The target is Protein required for attachment to host cells, from Burkholderiales.

Target sequence: MGFGEPRRRRSASAPREPGNPESPMFHAVVHLDHHHAQVLHFDAHQVHAARIEPHHRRPHGDDQHAEEHALFEAVCQALQDTREVLVTGSHPVIGLFKHYVEAHRPQLATRIADYRPAAELSQGQLLALARQFFNAFDRMAGVPTPS

Starting nanobody, numbered sequentially along the chain: QVQLVESGGALVQPGGSLRLSCAASGFTFRPYDMRWYRQAPGKEREWVAAITTGINETTYEDSVKGRFTISRDDARNTVYLQMNSLKPEDTAVYYCAAQAVILVGTFYIVDLNPHWGQGTQVTVSS

A model of the two together, with the target as the first chain:
């Protein structure tokens, strides 16, 4: 459970509600390990962070394969509306995730631009990695820049 | 439009009690873990208490354990902080926050961009 970590105080005046409530974010980057994931949805101006973590109850039995698939499914659900995705993480996990997505979520598989091994990074480092990747990827692939 | 509005802050004497409320509009509380934070003058905002969606599991910062109780009423989209045995050190602006949590199988998807209220002032002074 992610409680107990105090969020560092931002400038305390909550921003006045902006006049533009929704645009789906075009890009996402994921960092996966065996037990949790961090997902950043972003565009040129905004970043929206999420963490995928196990329920604090003990996993059912010793079936780590089923727990791994449950993690992968939660990640797929977090990515279901994203146009272009970069997947990062530990070497064995990203390969397992790739096979999972290809077998169970083929529409998502077509939106994953690359699977790249990477150590766990801070949110800012992961975002910078993803922005650098997609700047290069979009130019080489000829994909139109999102408006 | 998502809004959180805290109320119930007041001036009280040491040893007194207050009940803070935080009401939501523009969304329902059910998918959200709810939290209270506070910020004393010249200090950073610090976590005080949290209550999970669904099972209503509660956690507290050590200095408030046994004195403060968080609770929620999902039907009224309201979270409460009952504060007893108040001390001058409890003087702060108190904020509620909503953090979206979605259960998928045995995993939570936890939104790290919570919604914040505007705060309510609690002053404990002799």
């Amino acid at each position: 459970m992610g409680f107990g970590e105090p969020r560092r105080r931002r400038s305390a005046s909550a921003p006045r509600e902006p006049g533009n409530p929704e645009s789906p974010m075009f890009h996402a980057v994921v960092h996966l390990d065996h037990h949790h994931a961090q997902v950043l949805h972003f565009d040129a101006h905004q970043v929206h962070a999420a963490r995928i973590e196990p329920h604090h109850r003990r996993p059912h039995g010793d079936d780590q394969h089923a727990e791994e698939h449950a993690l992968f499914e939660a990640v797929c659900q977090a990515l279901q509306d994203t146009r272009e995705v970069l997947v990062t993480g530990s070497h064995p996990v990203i390969g397992l995730f790739k096979h999972y997505v290809e077998a169970h979520r083929p529409q998502l598989a077509t939106r994953i631009a690359d699977y790249r091994p990477a150590a766990e990074l801070s949110q800012g480092q992961l975002l910078a990695l993803a922005r650098q990747f997609f700047n290069a990827f979009d130019r080489m692939a000829g994909v139109p820049t999102p408006s | 439009q998502v809004q959180l509005v805290e109320s119930g802050g007041a001036l009280v004497q040491p040893g007194g009690s207050l009940r803070l409320s935080c009401a939501a509009s523009g969304f329902t509380f059910r998918p959200y873990d709810m939290r209270w934070y506070r910020q004393a003058p010249g200090k950073e905002r610090e976590w005080v208490a949290a209550i999970t969606t669904g099972i209503n599991e509660t956690t507290y910062e050590d200095s408030v354990k046994g004195r403060f109780t968080i609770s929620r009423d999902d039907a009224r989209n309201t979270v409460y902080l009952q504060m007893n045995s108040l001390k001058p050190e409890d003087t702060a602006v108190y904020y509620c926050a909503a953090q979206a949590v979605i259960l998928v199988g045995t995993f939570y998807i936890v939104d790290l961009n919570p919604h914040w209220g505007q705060g309510t002032q609690v002053t404990v002074s002799s």

Every structure and binding outcome here is a prediction from modeling, not a measurement.

Problem: Binder L112, in CDR3, lies against target strand residues A49, A50 and R51, with a backbone hydrogen bond to A49. Does L112Y make a weaker binder?

Solution: Yes, predicted binding is far weaker, so the start remains the incumbent, the best design so far. The variant cannot be placed reliably; tyrosine may be too bulky here.

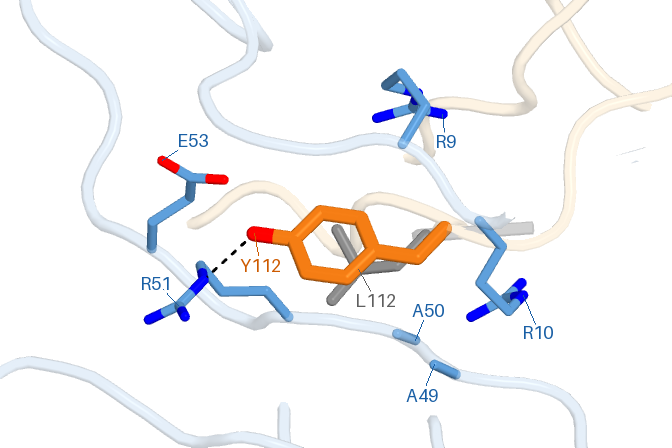
L112Y near target A49, A50 and R51, with the old side chain gray, the new orange and target residues blue. The close-ups each come from a single predicted structure, whose polar contacts are dashed; the text counts only contacts that most of the models share.

Problem: Binder A50 has no lasting target contact, while F107 nestles among target I52, E53, P54, E67, A70 and L71. Does A50S+F107P strengthen the hold?

Solution: No, predicted binding falls sharply, leaving no dependable pose. Proline could distort the loop and sacrifice packing, though neither replacement is isolated.

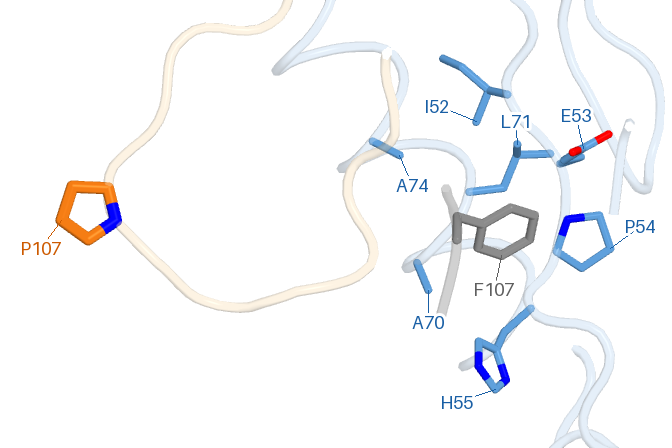
F107P overlaid on the earlier pose, near target I52, A70 and L71.

Problem: Binder F107 covers a largely nonpolar patch between the target's strand and helix. Should I prioritize F107K?

Solution: No, expected binding drops below the incumbent's. The new contacts are uncertain, but burying a charge beside target I52 and L71 is probably costly.

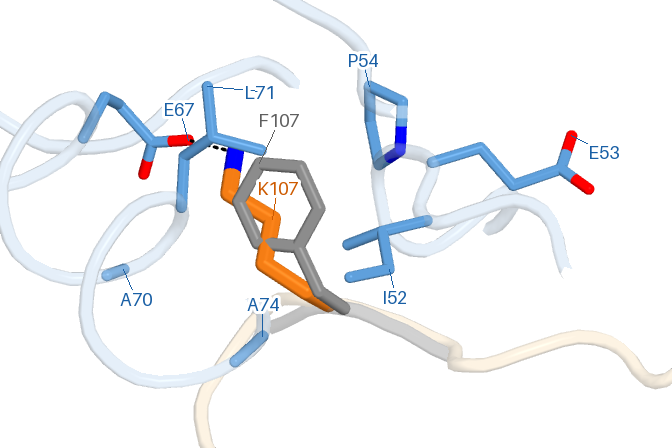
F107K beside target I52, E67 and L71.

Problem: Binder F107 touches that patch, and L112 touches target A49 through R51. Does F107Y+L112F weaken binding?

Solution: Yes, modeled binding is weaker, with no trustworthy pose. Either the added hydroxyl at 107 or the ring at 112 could be responsible.

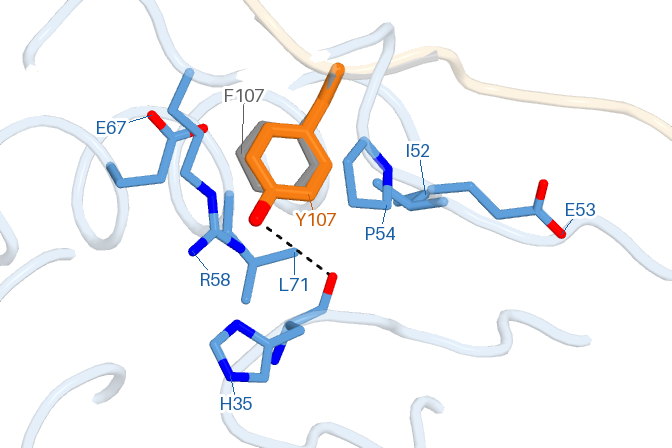
F107Y near target I52, P54 and L71.

Problem: Binder L112 and N113 both hydrogen-bond to target A49's backbone, and N113 rests on target H48. Does L112Y+N113F tighten the grip?

Solution: No, the predicted grip is much weaker and the placement unclear. L112Y alone already causes a large loss, so the cost of removing asparagine's amide is unknown.

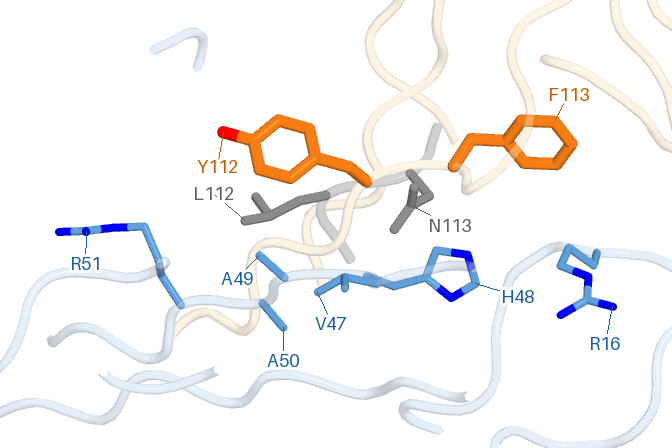
L112Y+N113F along target V47 through R51.

Problem: Binder R35 grazes target F3 and E5. Binder Y108 pairs with target E53's backbone and both rests on and hydrogen-bonds to target H55. Does R35F+Y108F deserve priority?

Solution: Not particularly; predicted binding is about unchanged, and the incumbent stays. In a shifted pose, binder F35 makes no steady contact, while F108 keeps the backbone pairing and packing but loses the bond to H55. That bond appears dispensable.

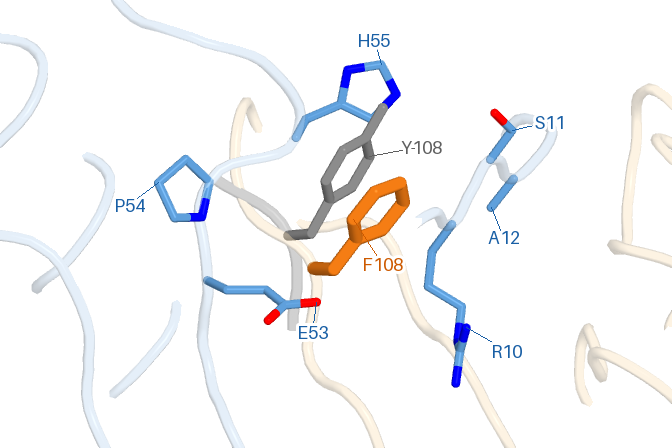
Y108F beside target E53, P54 and H55.

Problem: Binder Y108 contacts target E53 and H55, while L112 contacts target A49 through R51. Is Y108N+L112Y a weaker binder than the incumbent?

Solution: Yes, it is predicted to be weaker. No reliable pose emerges, and the tyrosine at 112 could account for the loss by itself.

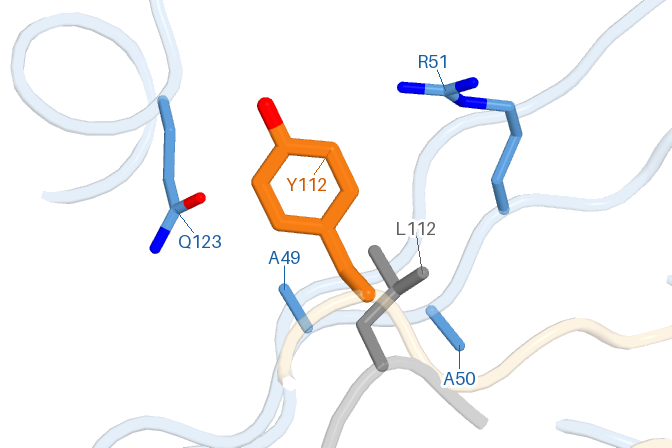
L112Y near target A49, R51 and Q123.

Problem: Binder F107 sits against target I52, A70 and L71, with E53 and E67 alongside. Does F107D strengthen binding?

Solution: No, computed binding becomes far weaker, without a credible pose. Aspartate offers little nonpolar surface and may be repelled by the two glutamates.

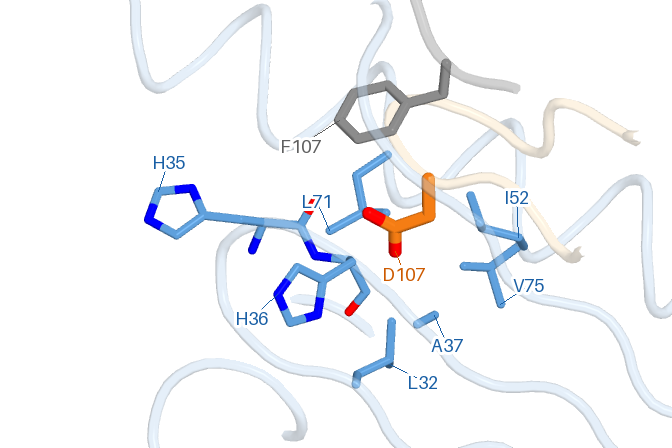
F107D overlaid on the earlier pose, near target I52, L71 and V75.

Problem: Binder F107 spans the patch from target I52 to L71. Should I prioritize F107Y alone?

Solution: There is no particular reason to; expected binding roughly matches the incumbent's, so F107 stays. The pose shifts, and Y107 keeps every partner except target E67. The hydroxyl seems tolerated, which implicates L112F in the earlier pair.

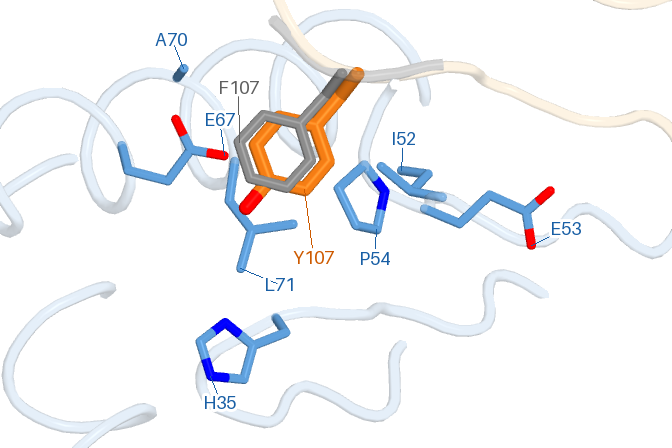
F107Y among target I52, P54, A70 and L71.

Problem: Binder Y108 bonds to target E53 and H55, while V110 pairs with target R51's backbone and leans on E53. Does Y108R+V110I make a weaker binder?

Solution: No, the prediction is a stronger one, and it becomes the incumbent. The pose shifts, with I110 keeping valine's contacts. Binder R108 retains the backbone bond, lies against target E53 and H55, and adds a salt bridge to E53. That charge pairing plausibly explains the gain, although the replacements arrive together.

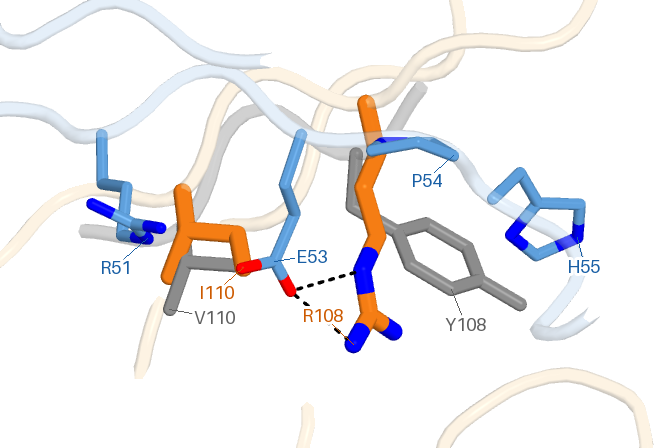
Y108R+V110I against target R51, E53 and H55.

Problem: Binder F107 still fills the nonpolar patch, and I110 contacts target R51 and E53. Does F107L+I110V strengthen the hold?

Solution: Yes, predicted binding improves, giving an incumbent with L107, R108 and the original V110. In a shifted pose, L107 touches just target I52 and A70, and V110 keeps only its backbone bond. Binder V104 and I109 lose target A74 and A78, respectively, and N113 loses its bond to target A49. Leucine preserves nonpolar character, but these contacts do not explain the gain.

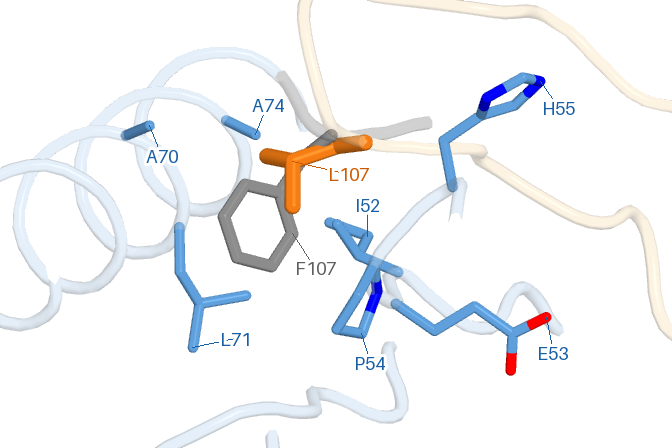
F107L near target I52, A70 and L71.

Problem: Binder R35 now lacks a steady partner, and L103 rests on target H55. Is R35E+L103Y worth prioritizing?

Solution: Not especially; modeled binding stays about level, and neither replacement is kept. The pose moves, but binder E35 remains unengaged and Y103 still meets H55, suggesting that either side chain serves at 103.

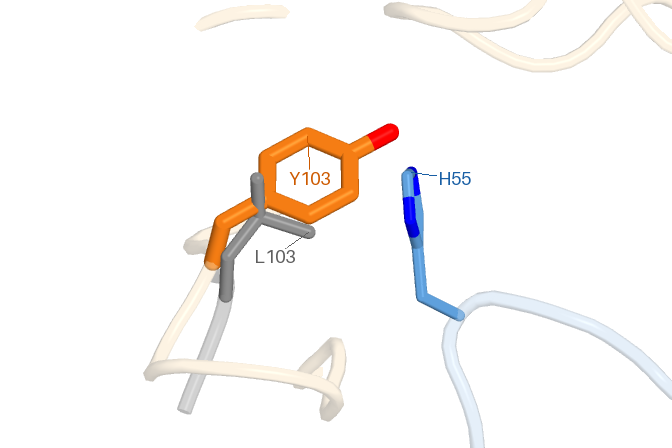
L103Y beside target H55, with the old binder overlaid on the new pose.

Problem: Binder E57, in CDR2, forms a salt bridge with target R57, while binder N113 brushes target A49. Does E57Y+N113W weaken binding?

Solution: Yes, predicted binding declines. Binder Y57 rests on target H56 instead, and W113 still only skims A49. The lost charge pair may matter, as may tryptophan's bulk.

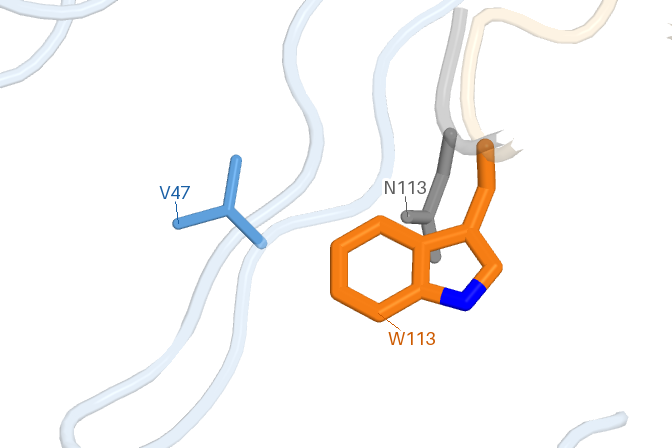
N113W near target V47.

Problem: Binder P31, in CDR1, has no persistent target contact. Does P31N strengthen the hold?

Solution: Yes, computed binding strengthens, and this variant becomes the incumbent. N31 has no persistent partner either, so contacts offer no explanation; removing proline might let the loop settle differently.

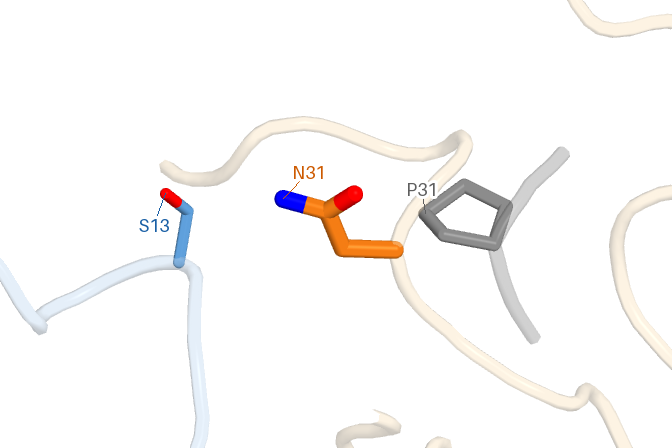
P31N with target S13.

Problem: Binder I102 has no regular partner, whereas R108 lies along target E53 through H55 and salt-bridges E53. Should I prioritize I102D+R108L?

Solution: No, expected binding falls steeply. In a shifted pose, binder D102 touches target R7, and L108 keeps the backbone bond and H55 contact but loses the salt bridge and other packing. Those losses are a likely cause, though D102 may contribute.

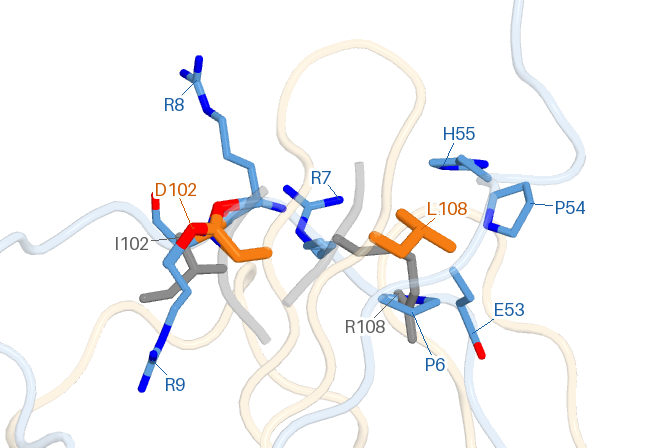
I102D+R108L near target R7, E53 and H55.

Problem: Binder I55, in CDR2, leans on target H56, and binder V110 pairs with target R51's backbone. Does I55S+V110E make a weaker binder?

Solution: Yes, a far weaker one is predicted, with no convincing pose. Serine may give up packing, while glutamate favors strand geometry less than valine does and could repel target E53.

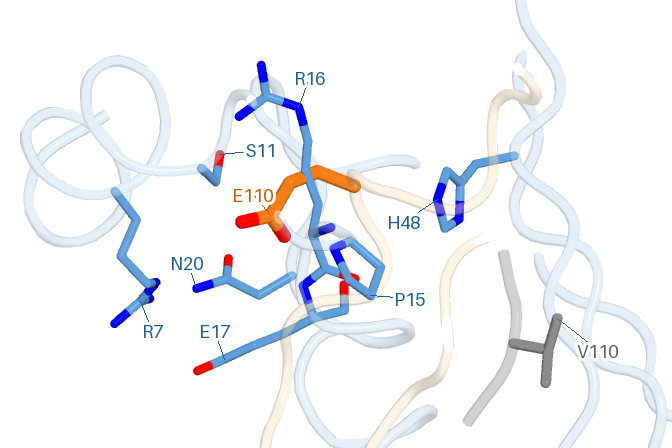
V110E overlaid on the earlier pose, with target R7, R16 and H48.

Problem: Binder R108 salt-bridges target E53, and binder D111 lightly touches target H48 and A49. Does R108V+D111F strengthen binding?

Solution: No, modeled binding is much weaker than the incumbent's. The pose shifts and binder F111 meets target A50, while V108 keeps its backbone bond and packing with E53 but no salt bridge. This again suggests that the charge matters, without isolating it.

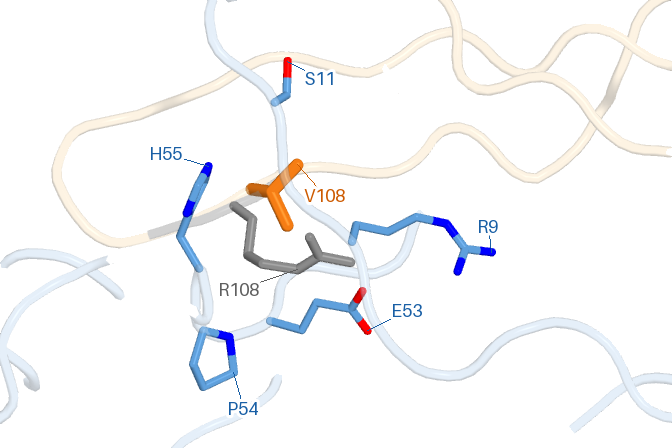
R108V beside target E53, P54 and H55.

The best variant overall is P31N+F107L+Y108R, predicted to bind far better than the start through an interface modeled with moderate confidence.

Final sequence: QVQLVESGGALVQPGGSLRLSCAASGFTFRNYDMRWYRQAPGKEREWVAAITTGINETTYEDSVKGRFTISRDDARNTVYLQMNSLKPEDTAVYYCAAQAVILVGTLRIVDLNPHWGQGTQVTVSS

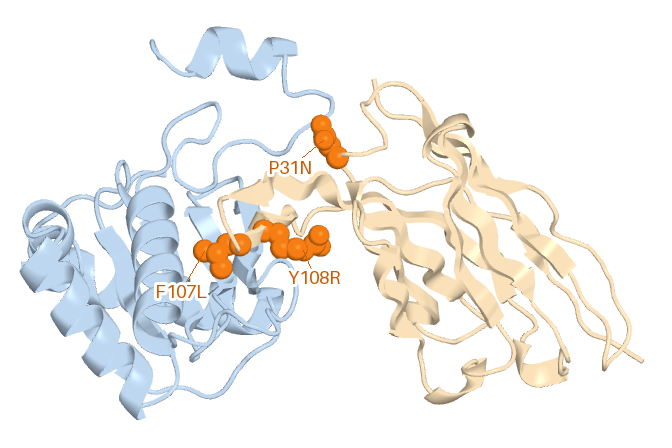
The final complex, with the target pale blue, the binder pale orange and side chains that differ from the start as orange spheres.

The predictions favor a binder whose CDR3 runs along the target's strand, with backbone hydrogen bonds from binder T106, R108, V110 and L112 to target H55, E53, R51 and A49, respectively. Binder I55 and E57 add support at target H56.

Binder position 107 suits a nonpolar side chain facing target I52 and A70: leucine appears in the best variant, and phenylalanine and tyrosine perform about alike. Arginine appears preferable at 108, where it can pair with target E53, and leucine is favored at 112. Asparagine outperforms proline at 31 without any steady contact.

The predictions argue against either charge at binder position 107 and against aromatic rings at 112. On the weaker evidence of paired replacements, they also discourage proline at 107, glutamate at 110, exchanging R108 for an aliphatic residue, and giving up binder I55 or E57.